Biochemist: The target is a NADAR domain-containing protein from Clostridium, possibly just one domain of it: MYGVKDVQAKFRAGEQLEYIFFWGHQKTLNGTVTKTCLSQWYQEPFEMNNFTYQCAEQYMMAEKARIFKDEEALDKILKAYHPNQMKLIGKNIKNFDLKIWNEVKFDIVKIANLGKFSQNYKLKKYLRSTKNKILVQANPHDKVWGIGFSENDCLSQNPLYWNGENLLGFVLMNVREILL

The starting design is a 66-residue minibinder: MSKEERKELEQEAHEIKNKILDNLDLMFYGVMDADGTKDAEKIVKKYTKIIKKLIKEFNKVAKKLQ

Computed backbone of the complex, before any changes:
């Protein structure tokens, strides 16, 4: 399963597809890990290259700043507390080149999630428990990492109508396969 | 009220709080990608309405917890 077109092909072939639609990054009151752990904003520290990242978004945006040599943005990202600050700083990184970013972004987010899910047993266990289900980021405002629909949108169940690439879902399914 | 009933209400309140937070994050996402001021205002109005409804639901649970 490599992209939306692969999901669409299976759907057209009449295959029974099971989905996990995820959005939101909040922890449960009792600490039980749920599908919110799939979010880039989920606050669970992991270590990469002698730095402790608070969430996958922080790693992604730090790498974006490094690639485009924006030292000021990098410093702010590494000091940020909240993922929305990390996203905002990342949106305004200097010297940004979309073509370069599009070539590397999938692998960067994959590396982040390999660190995140390999270093926490409860998260790894949750990811393994999703088995072969299609992981779908139901973000109505994100056509790159999500499907451009919320979970409650009636079209979300039909991948022929998805309005986004769901790259985060495919990253996570790739990570799931590596960490078997 | 039993301990079990109170625990269920506390969990319900926590879940409503998380829905409010999720909708605030969706509003942020939407505004960051909005196409002009008019579009941004529509997005804010949409999530404000949803959040106001969720606050009313939270108030109902909060009254039961008293």
């Amino acid at each position: 399963m490599y992209g939306v077109k692969d999901v669409q092909a299976k759907f057209r072939a009449g295959e029974q597809l099971e989905y996990i639609f995820f959005w939101g990054h909040q922890k449960t009151l009792n600490g039980t890990v749920t599908k919110t752990c799939l979010s880039q904003w989920y606050q669970e520290p992991f270590e990469m290259n002698n730095f402790t990242y608070q969430c996958a978004e922080q790693y992604m945006m730090a790498e974006k700043a490094r690639i485009f040599k924006d030292e000021e943005a990098l410093d702010k990202i590494l000091k940020a507390y909240h993922p929305n600050q990390m996203k905002l700083i990342g949106k305004n990184i200097k010297n940004f080149d979309l073509k370069i970013w599009n070539e590397v972004k999938f692998d960067i987010v994959k590396i982040a999630n390999l660190g995140k899910f390999s270093q926490n047993y409860k998260l790894k266990k949750y990811l393994r428990s999703t088995k072969n289900k299609i992981l779908v980021q139901a973000n109505p405002h994100d056509k790159v990492w999500g499907i451009g629909f919320s979970e409650n949108d009636c079209l979300s169940q039909n991948p022929l109508y998805w309005n986004g690439e769901n790259l985060l879902g495919f990253v996570l399914m790739n990570v799931r396969e590596i960490l078997l | 009220m039993s301990k079990e009933e109170r625990k269920e209400l506390e969990q319900e309140a926590h879940e409503i709080k998380n829905k409010i937070l999720d909708n605030l994050d969706l509003m942020f996402y939407g505004v960051m990608d909005a196409d002009g001021t008019k579009d941004a205002e529509k997005i804010v109005k949409k999530y404000t309405k949803i959040i106001k409804k969720l606050i009313k639901e939270f108030n109902k649970v909060a009254k039961k917890l008293q």

Where do they meet?

Structural biologist: Mostly at target loops, which supply W23 through L29, W41 and N139 through D142. The target's helical residues N84, K87, L88 and K91 complete the site. The binder lays its first helix across this surface, while its second reaches target H141. All structures and outcomes here are computed rather than measured, with effects on binding inferred from how the modelled interfaces rate.

Biochemist: Each round is compared with the parent, the best design so far. How does D22E/L26E/Y47L fare?

Structural biologist: In the binder's first helix, D22 grazes target W23 through Q26, and L26 rests against target W23 and P140. Y47, in the second, hydrogen-bonds to target H141. The variant ranks worse, with no reliable binding mode. Putting charge beside nonpolar rings and removing the tyrosine hydroxyl could both hurt.

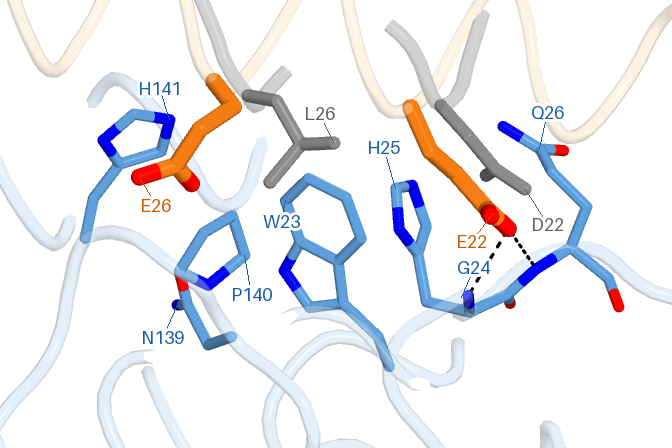
D22E and L26E near target W23, H25 and P140, with old side chains gray, new ones orange and target residues blue. Dashes in these pictures mark polar contacts in a single prediction; a bond that most other predictions lack is treated as absent in the text.

Biochemist: What about L21Q/D25N?

Structural biologist: Binder L21 leans on target Q26, while D25 hydrogen-bonds to target H25 and touches W41. Predicted affinity decreases, and the binder's placement becomes uncertain. The amides may be poor substitutes for leucine's nonpolar surface or aspartate's charge.

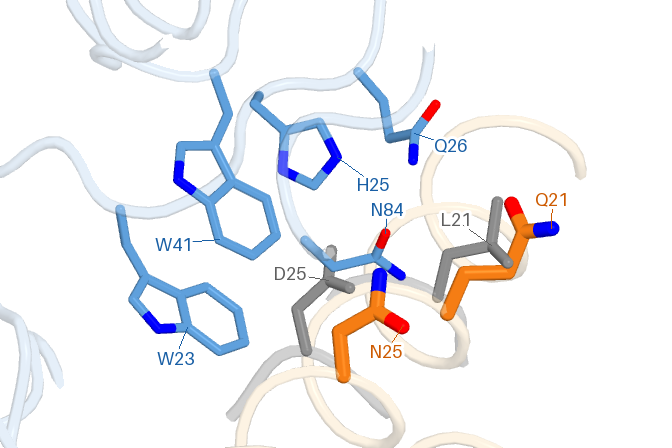
L21Q and D25N beside target H25, Q26 and W41.

Biochemist: And L26Q/F28N/M32R?

Structural biologist: Binder L26 contacts target W23 and P140, F28 meets target W41 and N84, and M32 has a backbone hydrogen bond with target K91. This ranks worse, yielding no trustworthy complex. Hydrophobic side chains all turn polar, which probably weakens packing, though the blame can't be apportioned.

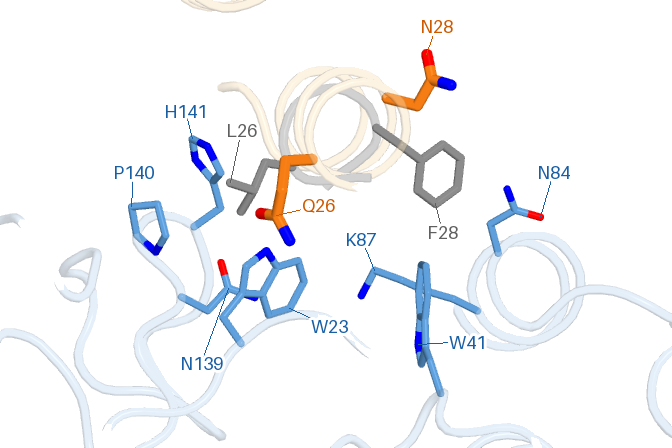
L26Q and F28N, overlaid on the parent's pose, with target W23, W41, N84 and P140.

Biochemist: What does D25N/M32Q/D33Y do?

Structural biologist: Binder D25 bonds to target H25, while M32 and D33 engage target K91, the aspartate through a salt bridge. Predicted affinity falls, and no convincing arrangement emerges. Removing acids may be costly on a surface bearing histidine and lysine.

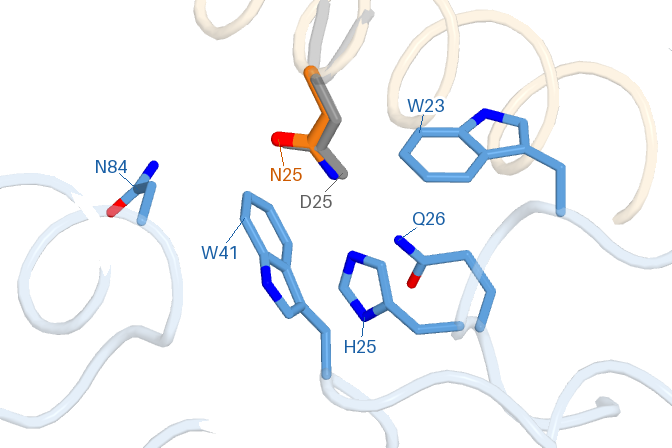
D25N, overlaid on the parent's pose, near target H25 and W41.

Biochemist: What about L26F alone?

Structural biologist: The binder's leucine sits against target W23 and P140. The variant ranks better and becomes the parent. F26 contacts target W23 and G24. Binder N18 gains a hydrogen bond to the target's K27 backbone, and D22 to its H25 backbone and Q26, although binder Y29 loses touch with target W23. The flat ring probably seats the helix more snugly along this loop.

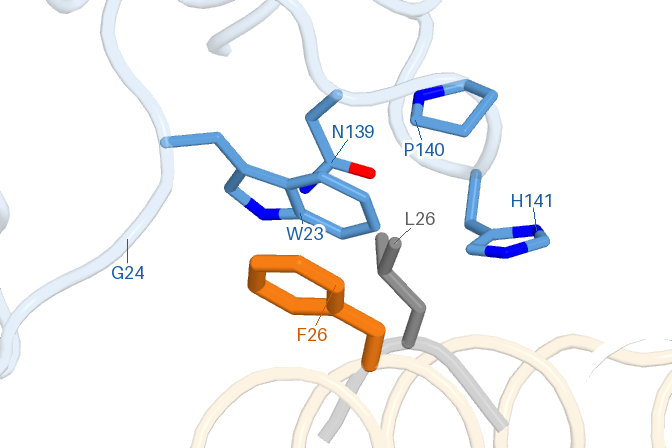
L26F with target W23, G24 and P140.

Biochemist: How does M32F/I43M compare?

Structural biologist: Binder M32 has its backbone bond with target K91, and I43, in the second helix, touches target H141. The pair ranks worse, and the complex can't be modelled with confidence. Both replacements stay hydrophobic, so shape may be the problem.

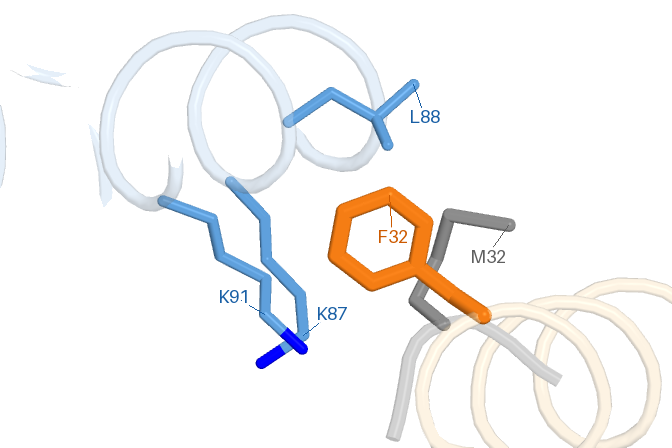
M32F beside target K87, L88 and K91.

Biochemist: And H14F/D33E?

Structural biologist: In this parent, binder H14 touches target L29, and D33 forms salt bridges with target K87 and K91. Predicted affinity increases greatly, so both replacements are carried forward. F14 covers target T28 and L29, while E33 lies along target K87 and pairs with its charge. A more hydrophobic ring plausibly suits the leucine, and a longer acid the lysine, but their shares of the gain are unresolved.

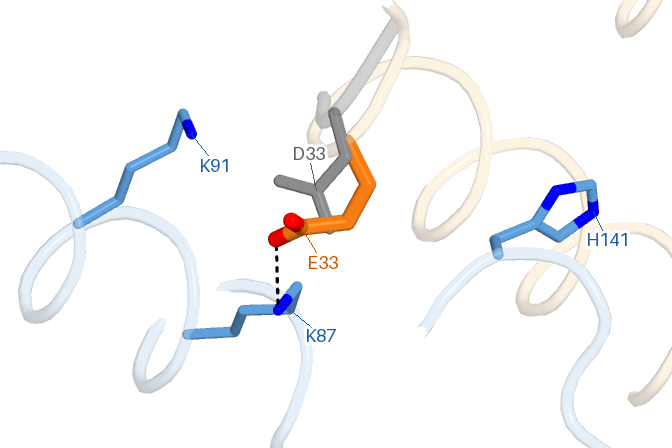
D33E with target K87, K91 and H141.

Biochemist: What happens with N18F/D25R/I43K?

Structural biologist: Binder N18 touches target Q26 and bonds to the K27 backbone. D25 engages target H25 and W41, and I43 meets target H141. The result ranks far worse, with no dependable placement. Phenylalanine can't make asparagine's hydrogen bond, and the new positive charges may sit poorly beside the target's histidines.

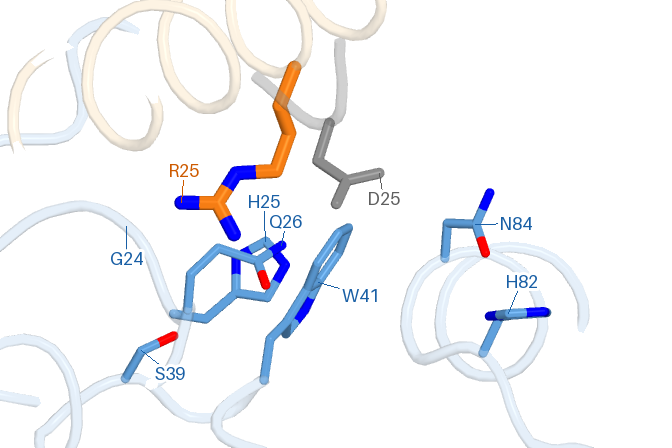
D25R among target H25, W41, H82 and N84.

Biochemist: And with F14R/N18S/G30E?

Structural biologist: Binder F14 covers target T28 and L29, N18 holds the target's Q26 and K27, and G30 only skims target H141. Predicted affinity decreases. R14 finds no lasting partner, S18 touches target Q26 without the backbone bond, and E30 stays peripheral. The binder shifts, gaining contacts around target W23, H25 and Q26 but losing some at G24 and W41. Its hold on this end of the site probably loosens.

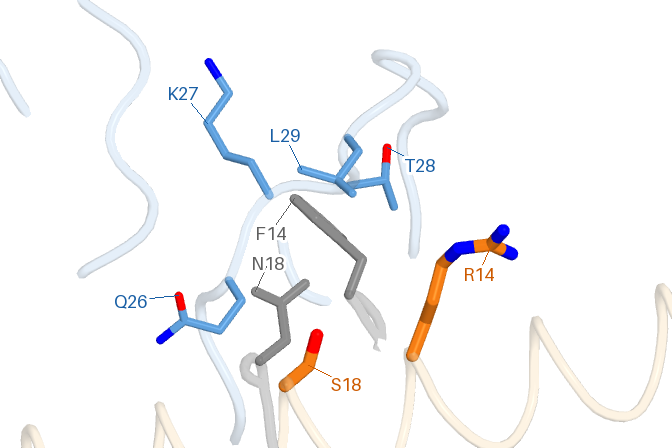
F14R and N18S along target Q26, K27, T28 and L29.

Biochemist: What does the reversal F26L do?

Structural biologist: Binder F26 lies against target W23 and G24. Going back ranks worse. Leucine returns to target W23 and P140, while binder D22 loses its packing with target G24 and Q26 and its bond to the H25 backbone. That supports the idea that the ring helps position its neighbours.

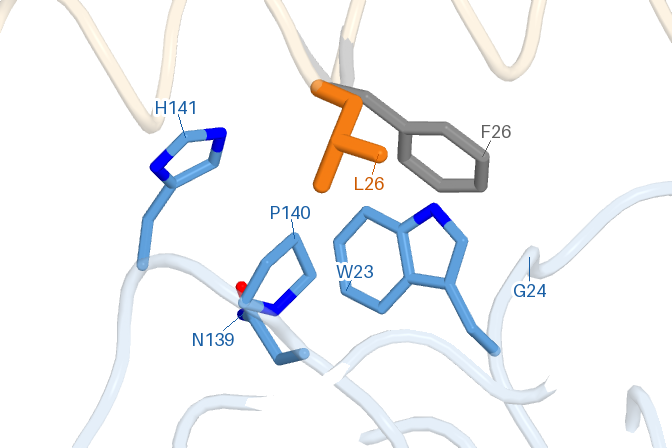
F26L near target W23, G24 and P140.

Biochemist: How about Q11L/F14L?

Structural biologist: Binder Q11 brushes target L29, and F14 spans target T28 and L29. Predicted affinity drops sharply. L11 remains marginal, and L14 retains only target L29. Binder N18 and L21 lose target Q26, and the bond to the target's K27 backbone disappears. Hydrophobicity alone seems insufficient; the ring's breadth may matter, though Q11L could contribute.

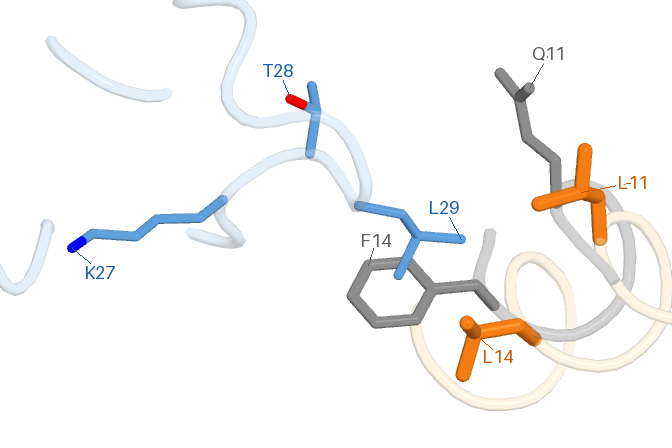
Q11L and F14L with target K27, T28 and L29.

Biochemist: What about M32I?

Structural biologist: The binder's methionine has that backbone hydrogen bond with target K91. The variant ranks about the same, so the parent stays. I32 keeps the bond and adds contact with target K87, and binder D25 gains a hydrogen bond to target N84. Isoleucine appears to fit, but the added contacts bring no clear benefit.

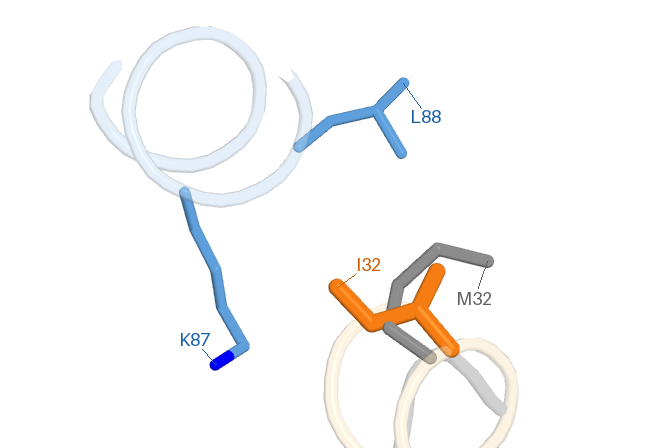
M32I beside target K87 and L88.

Biochemist: And E33K?

Structural biologist: Binder E33 rests along target K87 and forms a salt bridge with it. Predicted affinity decreases. K33 loses that pairing and merely grazes target H141 and D142. The target's nearby lysines likely favor an acid and repel another lysine.

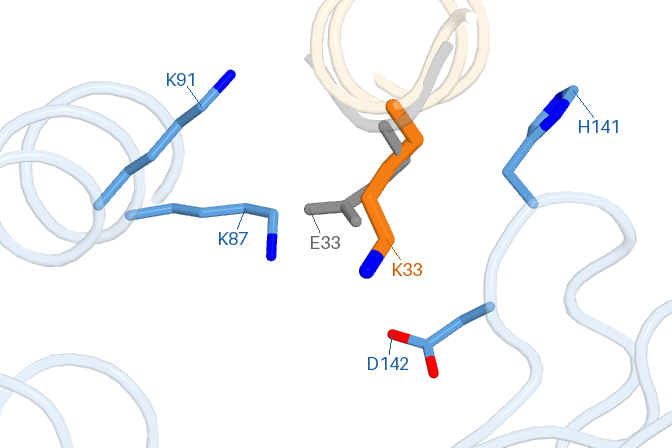
E33K with target K87, K91, H141 and D142.

Biochemist: How does Y29W fare?

Structural biologist: Binder Y29 nestles among target W41, K87, H141 and D142, hydrogen-bonding to that aspartate. Tryptophan ranks far worse, and the prediction settles on no credible complex. The larger ring system probably crowds this space, and it lacks tyrosine's hydroxyl.

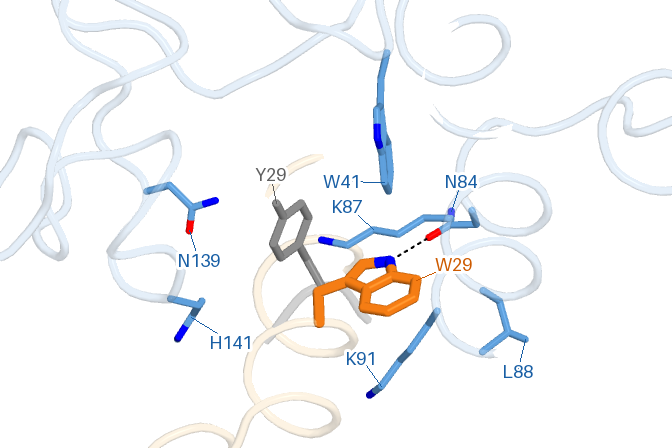
Y29W among target W41, K87, N139 and H141.

Biochemist: What about N18L/D22L/I43S?

Structural biologist: Binder N18 bonds to the target's K27 backbone, D22 to its H25 backbone and Q26, and I43 contacts target H141. Predicted affinity falls steeply, leaving the binding mode unclear. Leucine side chains can't satisfy the loop's polar groups, and serine offers little packing surface. Any of these losses could matter.

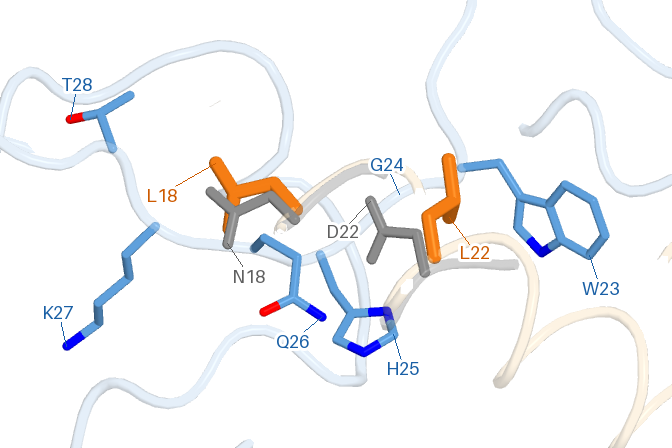
N18L and D22L, overlaid on the parent's pose, along target G24 through K27.

Biochemist: And N18Y?

Structural biologist: The binder's asparagine fits against target Q26 while bonding to the K27 backbone. This replacement alone ranks far worse, with no reliable docking. A compact amide seems to have the right reach for that backbone, whereas tyrosine is probably too bulky and carries its polar group too far out.

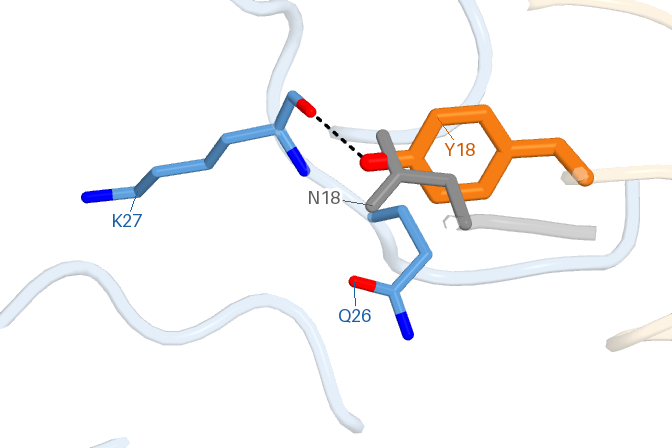
N18Y beside target Q26 and K27.

Biochemist: What does F28V/M32I/T37D do?

Structural biologist: Binder F28 now touches target N84, M32 has its backbone bond with target K91, and T37, in the second helix, has no persistent target contact. The combination ranks better and becomes the parent. V28 keeps target N84, I32 nestles against target K87, L88 and K91, and binder Y29 gains target N139. D37 makes no stable contact either. The smaller valine may let isoleucine settle closer, but M32I alone makes little difference, and an indirect effect of T37D remains possible.

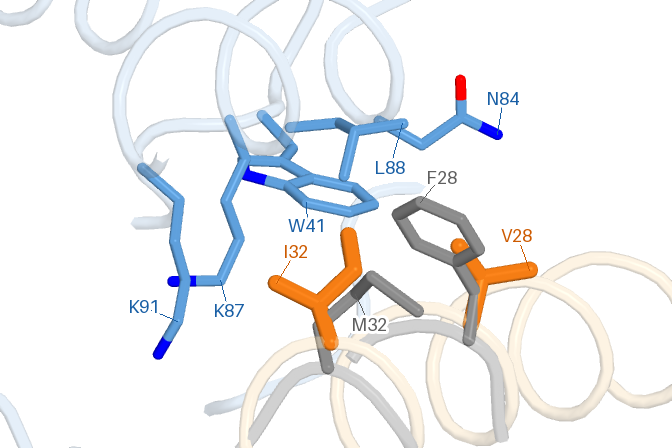
F28V and M32I near target N84, K87, L88 and K91.

Biochemist: Which design is best overall?

Structural biologist: That last one, carrying H14F/L26F/F28V/M32I/D33E/T37D. It ranks far better than the start, and its interface is confidently predicted.

Its sequence is: MSKEERKELEQEAFEIKNKILDNLDFMVYGVIEADGDKDAEKIVKKYTKIIKKLIKEFNKVAKKLQ

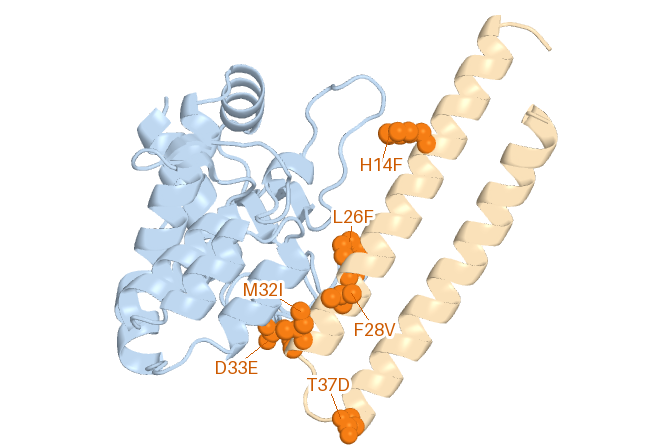
The final complex, with the target pale blue, the binder pale orange and side chains that differ from the start as orange spheres.

Biochemist: So what does this target want from a binder?

Structural biologist: The predictions favor a helix with phenylalanine at binder position 14, over target T28 and L29, and at 26, against target W23 and G24. Between them, they favor compact polar side chains at binder N18, D22 and D25 to hydrogen-bond with the target's H25 to K27 stretch, with binder L21 alongside.

Further on, they favor tyrosine at binder 29, between target W41 and D142, and an acid at 33 for target K87 and K91. Binder V28 and I32 suit the target's helical patch as part of a combination. The second helix retains I43 and Y47 against target H141. Evidence is most direct for binder positions 18, 26, 29 and 33, where single replacements change the ranking.

The predictions argue against a bulky ring at binder 18, tryptophan at 29, lysine at 33 and leucine in place of F26. Less certainly, because those replacements come in groups, they discourage giving up the ring at 14, removing the acids at 22 and 25, or making the hydrophobic contacts polar.